The target is the transcriptional regulator MntR from Bacillota.

Target sequence: MQMNESAENYLETILILSKRLPVVRSVDIAAEMNFKKSSISVAMKHLRENGYIKVSEAGFITLTKRGLSIAEMIYERHTFLTGWLTALGVDHETAAKDACRMEHVISPDSFAAIKHFVTKSGPEH

Starting minibinder sequence: EIEEEYREAFATVSPEQLINYLAAILENGGWDPAEETPEEYVRRLLYIIGAVEERIAALEAEAGDIDPAILAEFEAALDQLRAAIEEAERQ

Folding the sequences together gives this model.
């Protein structure tokens, strides 16, 4: 079953917050994404039921191995694509916005091919 | 248990992570009476205060004195949490 773009964005956000905060709770996600608390609650229930996150008795949200794998993949794509578009001359805000849209839809093989080409492209020009 | 979860979560955090969390709690993590009784809220804040104080002491022991400005930020945030506890206890 394909992860939808919204679910992937939540997982990436949980990863980003976990780098900055000692614990991640649903209110932190709501504030980061500027979403309503009720929308976050529904999304977290879905992610938990499908095995992407765990929620502790204290309400601490952590990524499972499965959820972390997806979050790390999306995070890598976001940072690589943003940097690549910026290097091509796209302003940073536009590059990040477009990278965000691309990171969910591109296949692993296509991303790997682009990354290989960019990192191995010759220095002549 | 919940208290242990807080203690373990804070055991290895950096000063920057502590500041970020305290700011987030004061801004977004206040009391919602629909989800927590006053007693549950007070207990949560006490767990947070205890875990933060324990981590600050460990940081001082490991790396020497914390930047006085950063320490002052911690103390100010902790005082605001203590004030929130006193207010909730009057409920």
């Amino acid at each position: 079953m394909q992860m939808n773009e919204s679910a992937e964005n939540y997982l990436e956000t949980i990863l980003i917050l976990s780098k900055r905060l000692p614990v991640v709770r649903s209110v932190d996600i709501a504030a980061e994404m500027n979403f309503k608390k009720s929308s976050i609650s529904v999304a977290m229930k879905h992610l938990r039921e499908n095995g992407y996150i765990k929620v502790s008795e204290a309400g601490f949200i952590t990524l499972t191995k499965r959820g972390l794998s997806i979050a790390e993949m999306i995070y890598e794509r976001h940072t690589f694509l943003t940097g690549w578009l910026t290097a091509l001359g796209v302003d940073h805000e536009t590059a990040a916005k477009d990278a965000c849209r691309m990171e969910h839809v591109i296949s692993p093989d296509s991303f790997a091919a682009i990354k290989h080409f960019v990192t191995k492209s010759g220095p002549e020009h | 248990e919940i208290e242990e979860e807080y203690r373990e979560a804070f055991a290895t955090v950096s000063p920057e992570q502590l500041i970020n969390y305290l700011a987030a709690i004061l801004e977004n993590g206040g009391w919602d009476p629909a989800e927590e009784t006053p007693e549950e809220y007070v207990r949560r804040l006490l767990y947070i205060i205890g875990a933060v104080e324990e981590r600050i002491a460990a940081l001082e022991a490991e790396a020497g004195d914390i930047d006085p400005a950063i320490l002052a930020e911690f103390e100010a945030a902790l005082d605001q949490l203590r004030a929130a506890i006193e207010e909730a206890e009057r409920q």

All structures and binding effects described here are computed predictions, not experimental measurements.

## Step 1: p.Ile2Glu, p.Glu5Asn

In binder helix 1, Ile2 rests against target Glu57 and Ala58. Binder Glu5 hydrogen-bonds to target Ser56, touches Ala58 and Phe60, and lies near the like-charged Glu57. Replacing both is predicted to bind far worse, so the starting design remains the running best. The variant cannot be placed reliably, leaving the responsible change unclear.

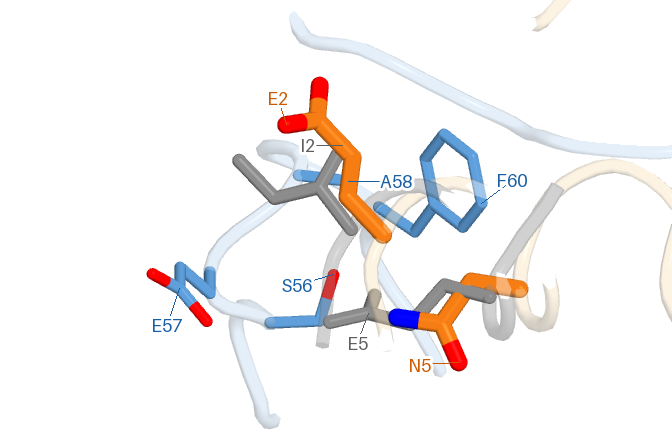
p.Glu5Asn and p.Ile2Glu are overlaid on the earlier pose, with old side chains gray, new ones orange, and target Ser56, Glu57, Ala58 and Phe60 blue. In every panel, a dashed line is a polar contact in that particular model; some don't hold up in repeat predictions, and the text doesn't count them.

## Step 2: p.Asn28His

Asn28, in binder helix 2, touches target Ala31. With histidine here, the design is predicted to bind more tightly and becomes the running best. His28 keeps that contact, reaches target Val27 and hydrogen-bonds to target Asp28. Its ring probably suits this mixed patch by offering both a flat surface and polar nitrogens.

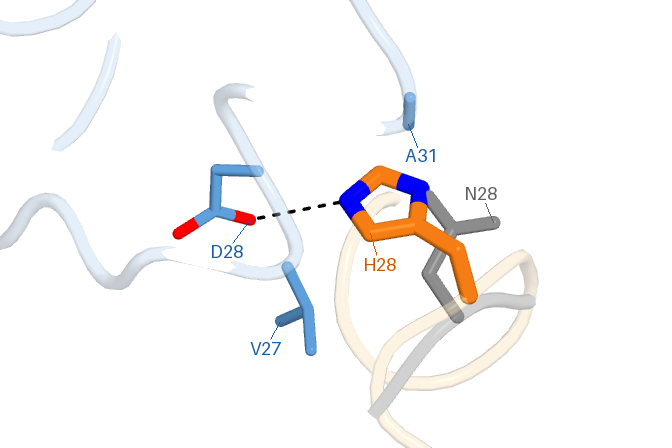
p.Asn28His is shown with target Val27, Asp28 and Ala31.

## Step 3: p.Glu5Asn, p.Ala9Trp, p.Phe10Ile

In binder helix 1, Glu5 now bonds to the target's Ala58 backbone as well as Ser56. Binder Ala9 grazes target Pro22, Val23 and Phe60, and binder Phe10 leans on that proline. The three replacements bring a large predicted loss and are dropped. No dependable complex emerges. Shortening Glu5 or crowding position 9 could each contribute.

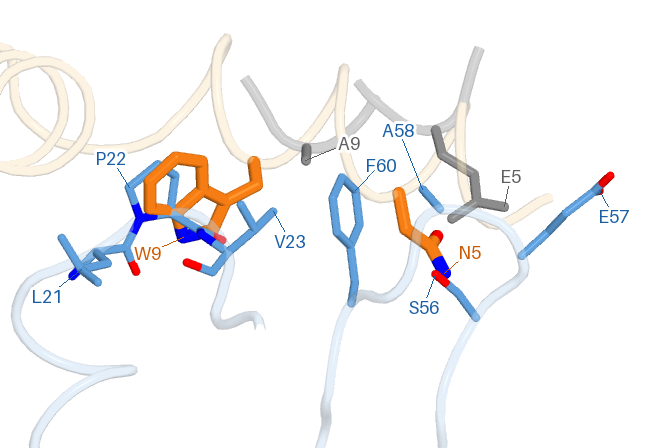
p.Glu5Asn and p.Ala9Trp are overlaid on the earlier pose near target Pro22, Val23, Ser56 and Phe60.

## Step 4: p.Arg44Lys

Arg44, in binder helix 3, lies against target Arg25 despite their shared positive charge. The lysine variant is expected to be a weaker binder and is set aside. Lys44 makes no lasting target contact. The flat guanidinium groups of two arginines can stack, so shape may matter more here than charge.

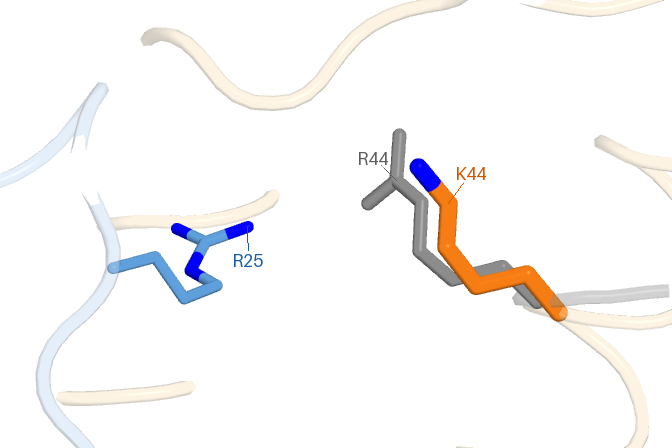
p.Arg44Lys appears beside target Arg25.

## Step 5: p.Ile2Ala, p.Tyr21Glu

Binder Ile2 contacts target Glu57 and Ala58, while Tyr21, in binder helix 2, covers target Pro22 and Val23. The pair is predicted to be roughly neutral, and the running best stands. Ala2 retains only the Ala58 contact and Glu21 only the Pro22 contact. Binder Phe10 now reaches target Val23, which may compensate.

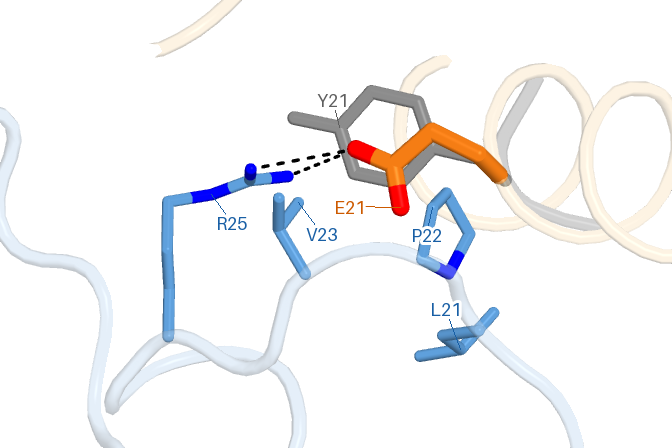
p.Tyr21Glu is shown with target Leu21, Pro22, Val23 and Arg25.

## Step 6: p.Glu5Leu, p.Ala9Leu, p.Asp32Lys

Binder Glu5 bonds to target Ser56 and Ala58, binder Ala9 skims the patch around target Val23, and the binder's loop residue Asp32 forms a salt bridge with target Lys37. The combination is predicted to be strongly deleterious and is not kept. Its placement is uncertain, but leucine cannot supply glutamate's hydrogen bonds, and Lys32 might repel the target lysine.

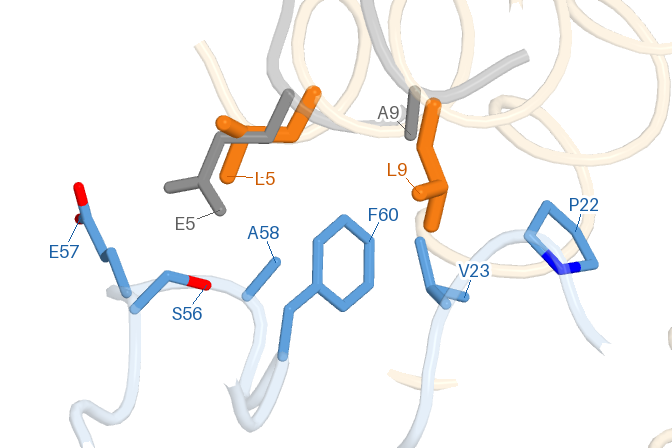
p.Glu5Leu and p.Ala9Leu are laid onto the earlier pose near target Val23, Ser56, Ala58 and Phe60.

## Step 7: p.Phe10Met, p.Val13Met, p.Asn20Tyr

Binder Phe10 in helix 1 and Val13 in the following loop both touch target Pro22. Asn20, in binder helix 2, hydrogen-bonds to the backbone of target Arg20. Predicted binding is far worse after these replacements, and none is retained. With no trustworthy pose, contacts cannot explain the result.

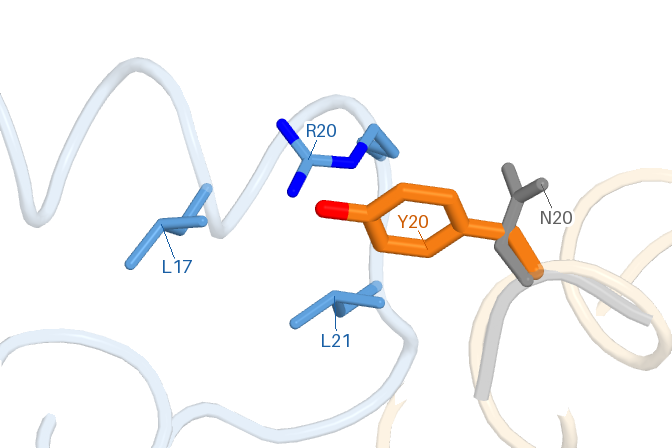
p.Asn20Tyr is overlaid on the earlier pose beside target Leu17, Arg20 and Leu21.

## Step 8: p.Glu1Ser, p.Ala24Trp

The binder's terminal Glu1 sits against the like-charged target Glu57, and Ala24, in binder helix 2, scarcely reaches target Leu21 and Asp28. This variant is predicted to bind better and becomes the running best.

Trp24 spreads across target Leu17, Leu21, Asp28 and Ala31 and hydrogen-bonds to Asp28, while Ser1 only brushes Glu57. Binder Tyr21 gains target Leu21, although binder Val13, Asn20 and His28 loosen or lose their contacts with target Pro22, Arg20 and Val27, respectively. The indole plausibly fills a largely hydrophobic gap and serine may ease repulsion, but this step does not separate their effects.

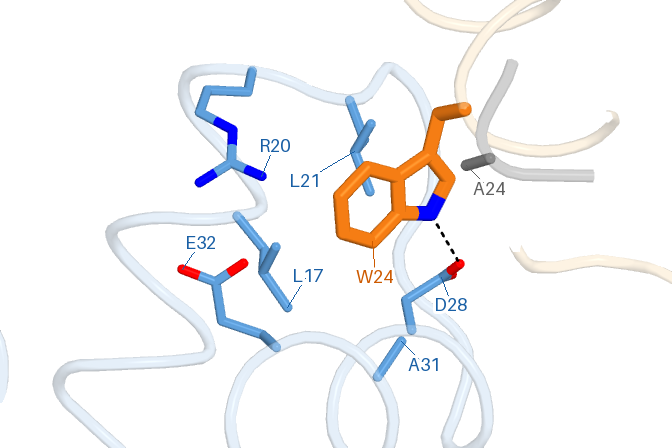
p.Ala24Trp is shown among target Leu17, Leu21, Asp28 and Ala31.

## Step 9: p.Ile2Arg, p.Glu5Thr

Binder Ile2 lies on target Glu57 and Ala58, and binder Glu5 now bonds to both their backbones as well as target Ser56. The variant is expected to be a much weaker binder and is discarded. Its contacts cannot be assigned with confidence. Threonine may be too short to reproduce the glutamate's bonds, though the arginine could also interfere.

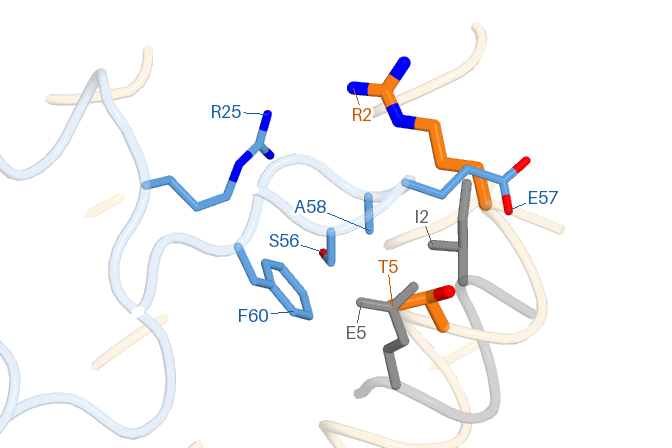
p.Glu5Thr and p.Ile2Arg appear with target Arg25, Ser56, Glu57, Ala58 and Phe60.

## Step 10: p.Val13Phe

The binder's loop residue Val13 now makes only glancing contact with target Pro22. Phenylalanine gives a predicted loss, so valine stays. Yet Phe13 meets target Leu21 and Pro22, and binder Glu36 gains a salt bridge to target Arg25. These added contacts do not explain the outcome.

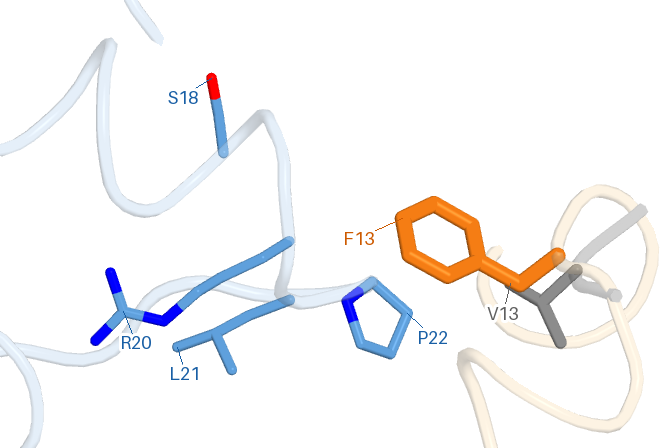
p.Val13Phe is shown near target Ser18, Arg20, Leu21 and Pro22.

## Step 11: p.Ile2Met, p.Trp24Ile

Binder Ile2 touches target Glu57 and Ala58, and binder Trp24 spans target Leu17, Leu21, Asp28 and Ala31. This pair is predicted to bind more weakly and is not carried forward. Met2 keeps only Ala58, and Ile24 hardly reaches Leu21 and Asp28. Losing the indole's breadth and hydrogen bond is a likely cause, apparently outweighing contacts gained by binder Val13 and Arg44, although methionine may contribute.

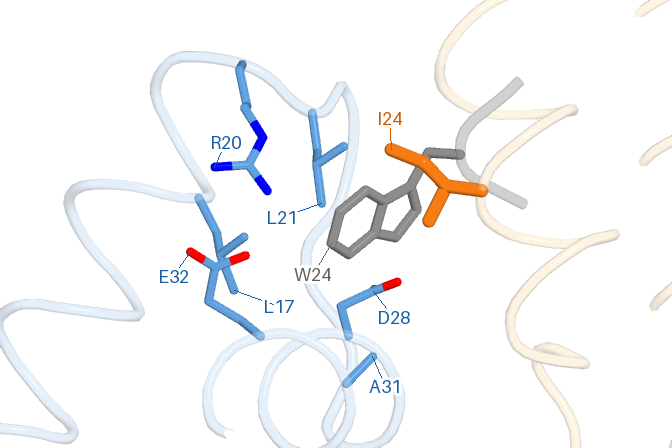
p.Trp24Ile appears among target Leu17, Leu21, Asp28 and Ala31.

## Step 12: p.Ile2Glu

Here binder Ile2, against target Glu57 and Ala58, changes alone. Predicted binding is about the same, and the running best keeps isoleucine. Glu2 holds both contacts despite the nearby negative charge, and binder Glu36 pairs with target Arg25. This tolerance points to p.Glu5Asn as the likelier problem in step 1, although the background design differs.

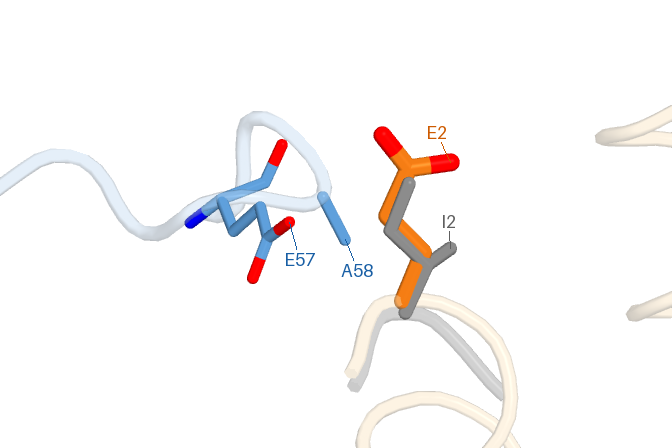
p.Ile2Glu is shown beside target Glu57 and Ala58.

## Step 13: p.Ile2Met, p.Tyr21Leu

Binder Ile2 meets target Glu57 and Ala58, while binder Tyr21 lies across target Leu21, Pro22 and Val23. A large predicted loss follows, leaving the running best unchanged. The complex is too uncertain to read. Leucine may fit the tyrosine's site poorly, but glutamate is tolerated there in step 5, so a ring is not always required.

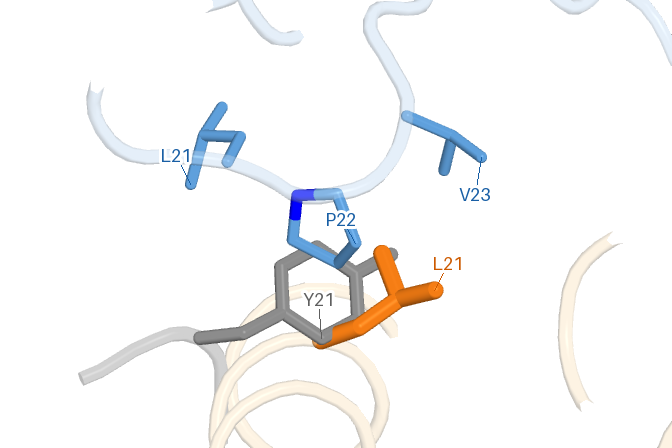
p.Tyr21Leu appears with target Leu21, Pro22 and Val23.

## Step 14: p.Ile2Glu, p.His28Asn, p.Ile48Thr

Binder Ile2 contacts target Glu57 and Ala58, binder His28 touches target Ala31, and Ile48, in binder helix 3, has no stable target partner. Together the replacements are predicted to be deleterious and are dropped. Glu2 and Asn28 keep those neighbours and Thr48 gains none, but binder Glu5 loses its bond to the Ala58 backbone. Since p.Ile2Glu alone is predicted to be neutral, suspicion falls on removing histidine, consistent with step 2, or on threonine disturbing the binder's fold.

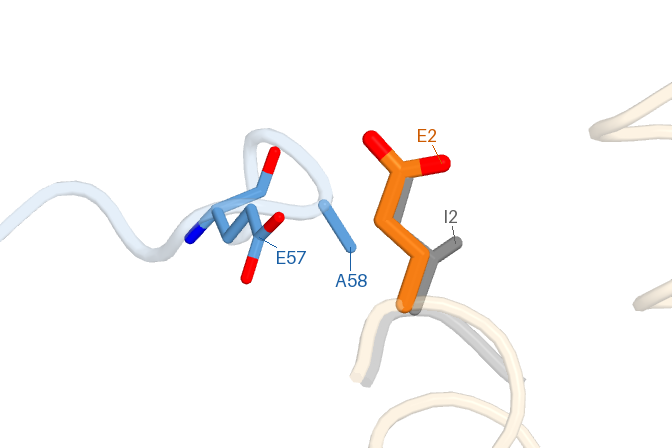
p.Ile2Glu is drawn with target Glu57 and Ala58.

## Step 15: p.Asp32Phe, p.Glu36Asp, p.Leu46Arg

In the binder loop after helix 2, Asp32 pairs with target Lys37 and Glu36 just reaches target Arg25. Leu46, in binder helix 3, makes no persistent target contact. The result is a predicted gain, and all three replacements enter the running best.

Phe32 lies against target Ser26, Val27 and Lys37, Asp36 forms a salt bridge with Arg25, and Arg46 finds no target partner. Binder Glu35 also gains a hydrogen bond to target Ser26, and binder Arg44 one to the target's Ala58 backbone. Broader packing and a better-placed carboxylate may seat the loop more snugly, but no single replacement can take the credit.

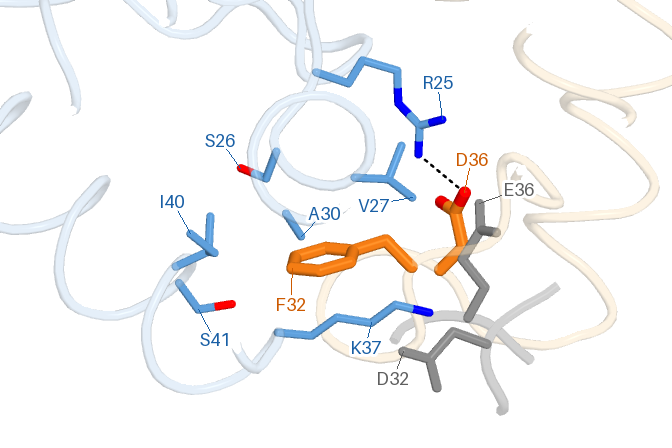
p.Asp32Phe and p.Glu36Asp are shown near target Arg25, Ser26, Val27 and Lys37, with the old binder laid onto the new pose.

## Step 16: p.Ile2Trp, p.Trp31Met, p.Glu35His

Binder Ile2 rests on target Glu57 and Ala58. In the binder loop, the Trp31 backbone bonds to target Lys37, and Glu35 engages target Arg25 and Ser26. This variant is predicted to bind much more weakly and is set aside. No reliable arrangement is found. Histidine would probably forfeit the Arg25 salt bridge, and methionine might alter the loop's shape.

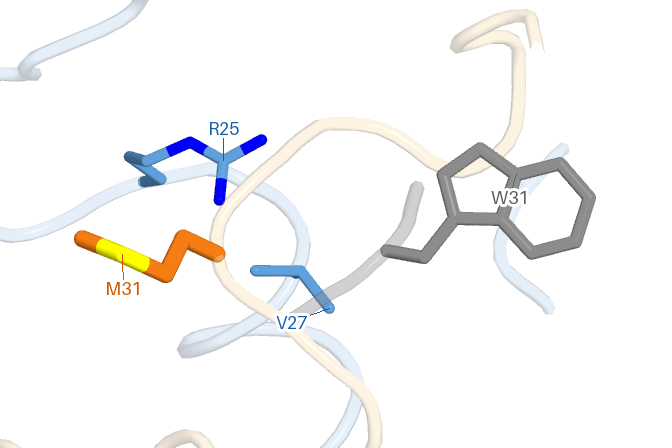
p.Trp31Met is overlaid on the earlier pose near target Arg25 and Val27.

## Step 17: p.Tyr6Gly, p.Phe10Tyr, p.Asp36Arg

In binder helix 1, Tyr6 meets target Phe60 and Phe10 grazes target Pro22, while the loop's Asp36 pairs with target Arg25. The predicted loss is large, and the running best stands. The new contacts are uncertain. Glycine removes an aromatic side chain and tends to destabilize helices, and Arg36 could repel Arg25, so several causes are plausible.

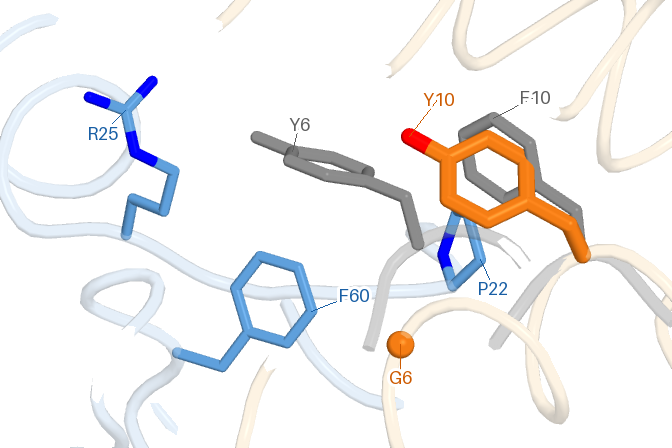
p.Tyr6Gly and p.Phe10Tyr are laid onto the earlier pose beside target Pro22, Arg25 and Phe60.

## Step 18: p.Ile2Met, p.Tyr21Phe, p.Gly30Asp

Binder Ile2 touches target Glu57 and Ala58, and binder Tyr21 covers target Leu21 through Val23. The binder loop's Gly30 bonds through its backbone to target Arg25. The variant is predicted to bind far worse and is discarded.

Met2 loses Glu57, Phe21 loses Leu21, and Asp30 trades the backbone bond for a salt bridge with target Lys37. Binder His28 leaves target Ala31, and binder Phe32 leaves target Ser26 and Val27. The loop may need glycine's backbone freedom, although step 13 also changes positions 2 and 21 and fares similarly with glycine intact.

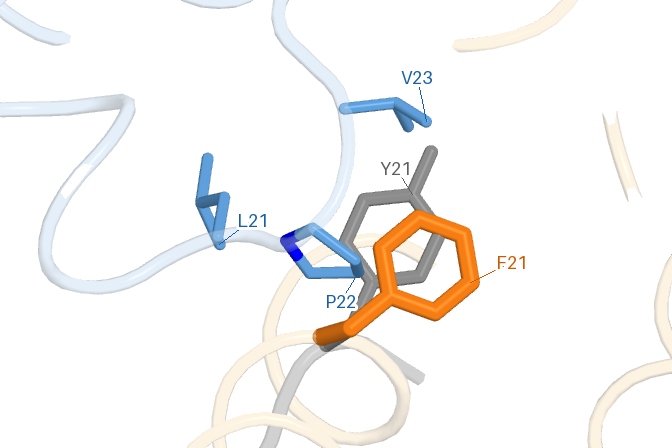
p.Tyr21Phe is shown with target Leu21, Pro22 and Val23.

## Step 19: p.Ser1Glu, p.Phe32Asp, p.Arg44Lys

Binder Ser1 brushes target Glu57, binder Phe32 covers target Ser26, Val27 and Lys37, and binder Arg44 engages target Arg25 and Ala58. The variant is expected to be a weaker binder and is not kept. Glu1 brings like charge near Glu57, Asp32 finds no lasting partner, and Lys44 scarcely meets Arg25. Binder Glu35 and Asp36 lose their respective bonds to Ser26 and Arg25. The lysine probably contributes, as in step 4, and the loop may add to the cost.

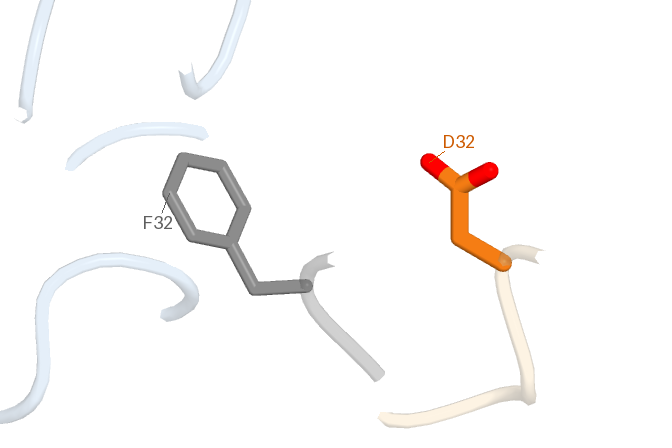
p.Phe32Asp is shown with the old binder laid onto the new pose and no target residue close enough to draw.

## What MntR wants from a binder

The overall best is the step 15 design, which is predicted to bind far better than the start. It carries p.Glu1Ser, p.Ala24Trp, p.Asn28His, p.Asp32Phe, p.Glu36Asp and p.Leu46Arg.

Final sequence: SIEEEYREAFATVSPEQLINYLAWILEHGGWFPAEDTPEEYVRRLRYIIGAVEERIAALEAEAGDIDPAILAEFEAALDQLRAAIEEAERQ

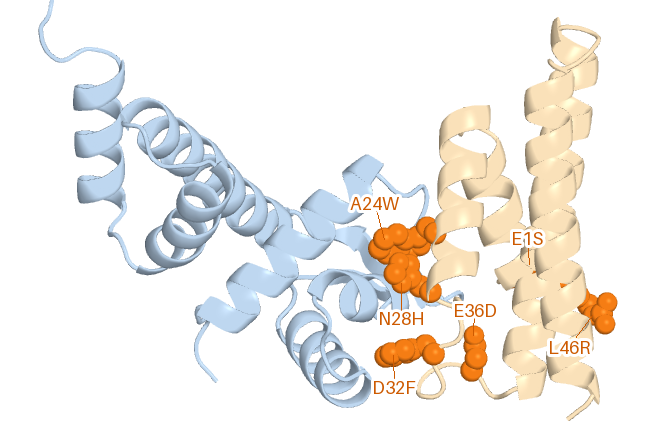
The final complex shows the target in pale blue, the binder in pale orange, and side chains that differ from the start as orange spheres.

On binder helix 1, the predictions favor glutamate at position 5, long enough to hydrogen-bond to target Ser56 and the adjoining backbone, with Tyr6 beside target Phe60. On helix 2, they favor a broad aromatic hydrogen-bond donor, Trp24, over target Leu17, Leu21 and Asp28, flanked by binder Tyr21 and His28. In the following loop, the preferred combination is Gly30, an aromatic residue at 32, and acids at 35 and 36 facing target Arg25, against which binder Arg44 also lies.

Binder position 2 tolerates some change, whereas the predictions disfavor lysine at 44 and phenylalanine at 13. Less directly, because the evidence comes from combined replacements, they also argue against replacing Glu5, shrinking Trp24, or putting positive charge at positions 32 and 36, opposite target Lys37 and Arg25.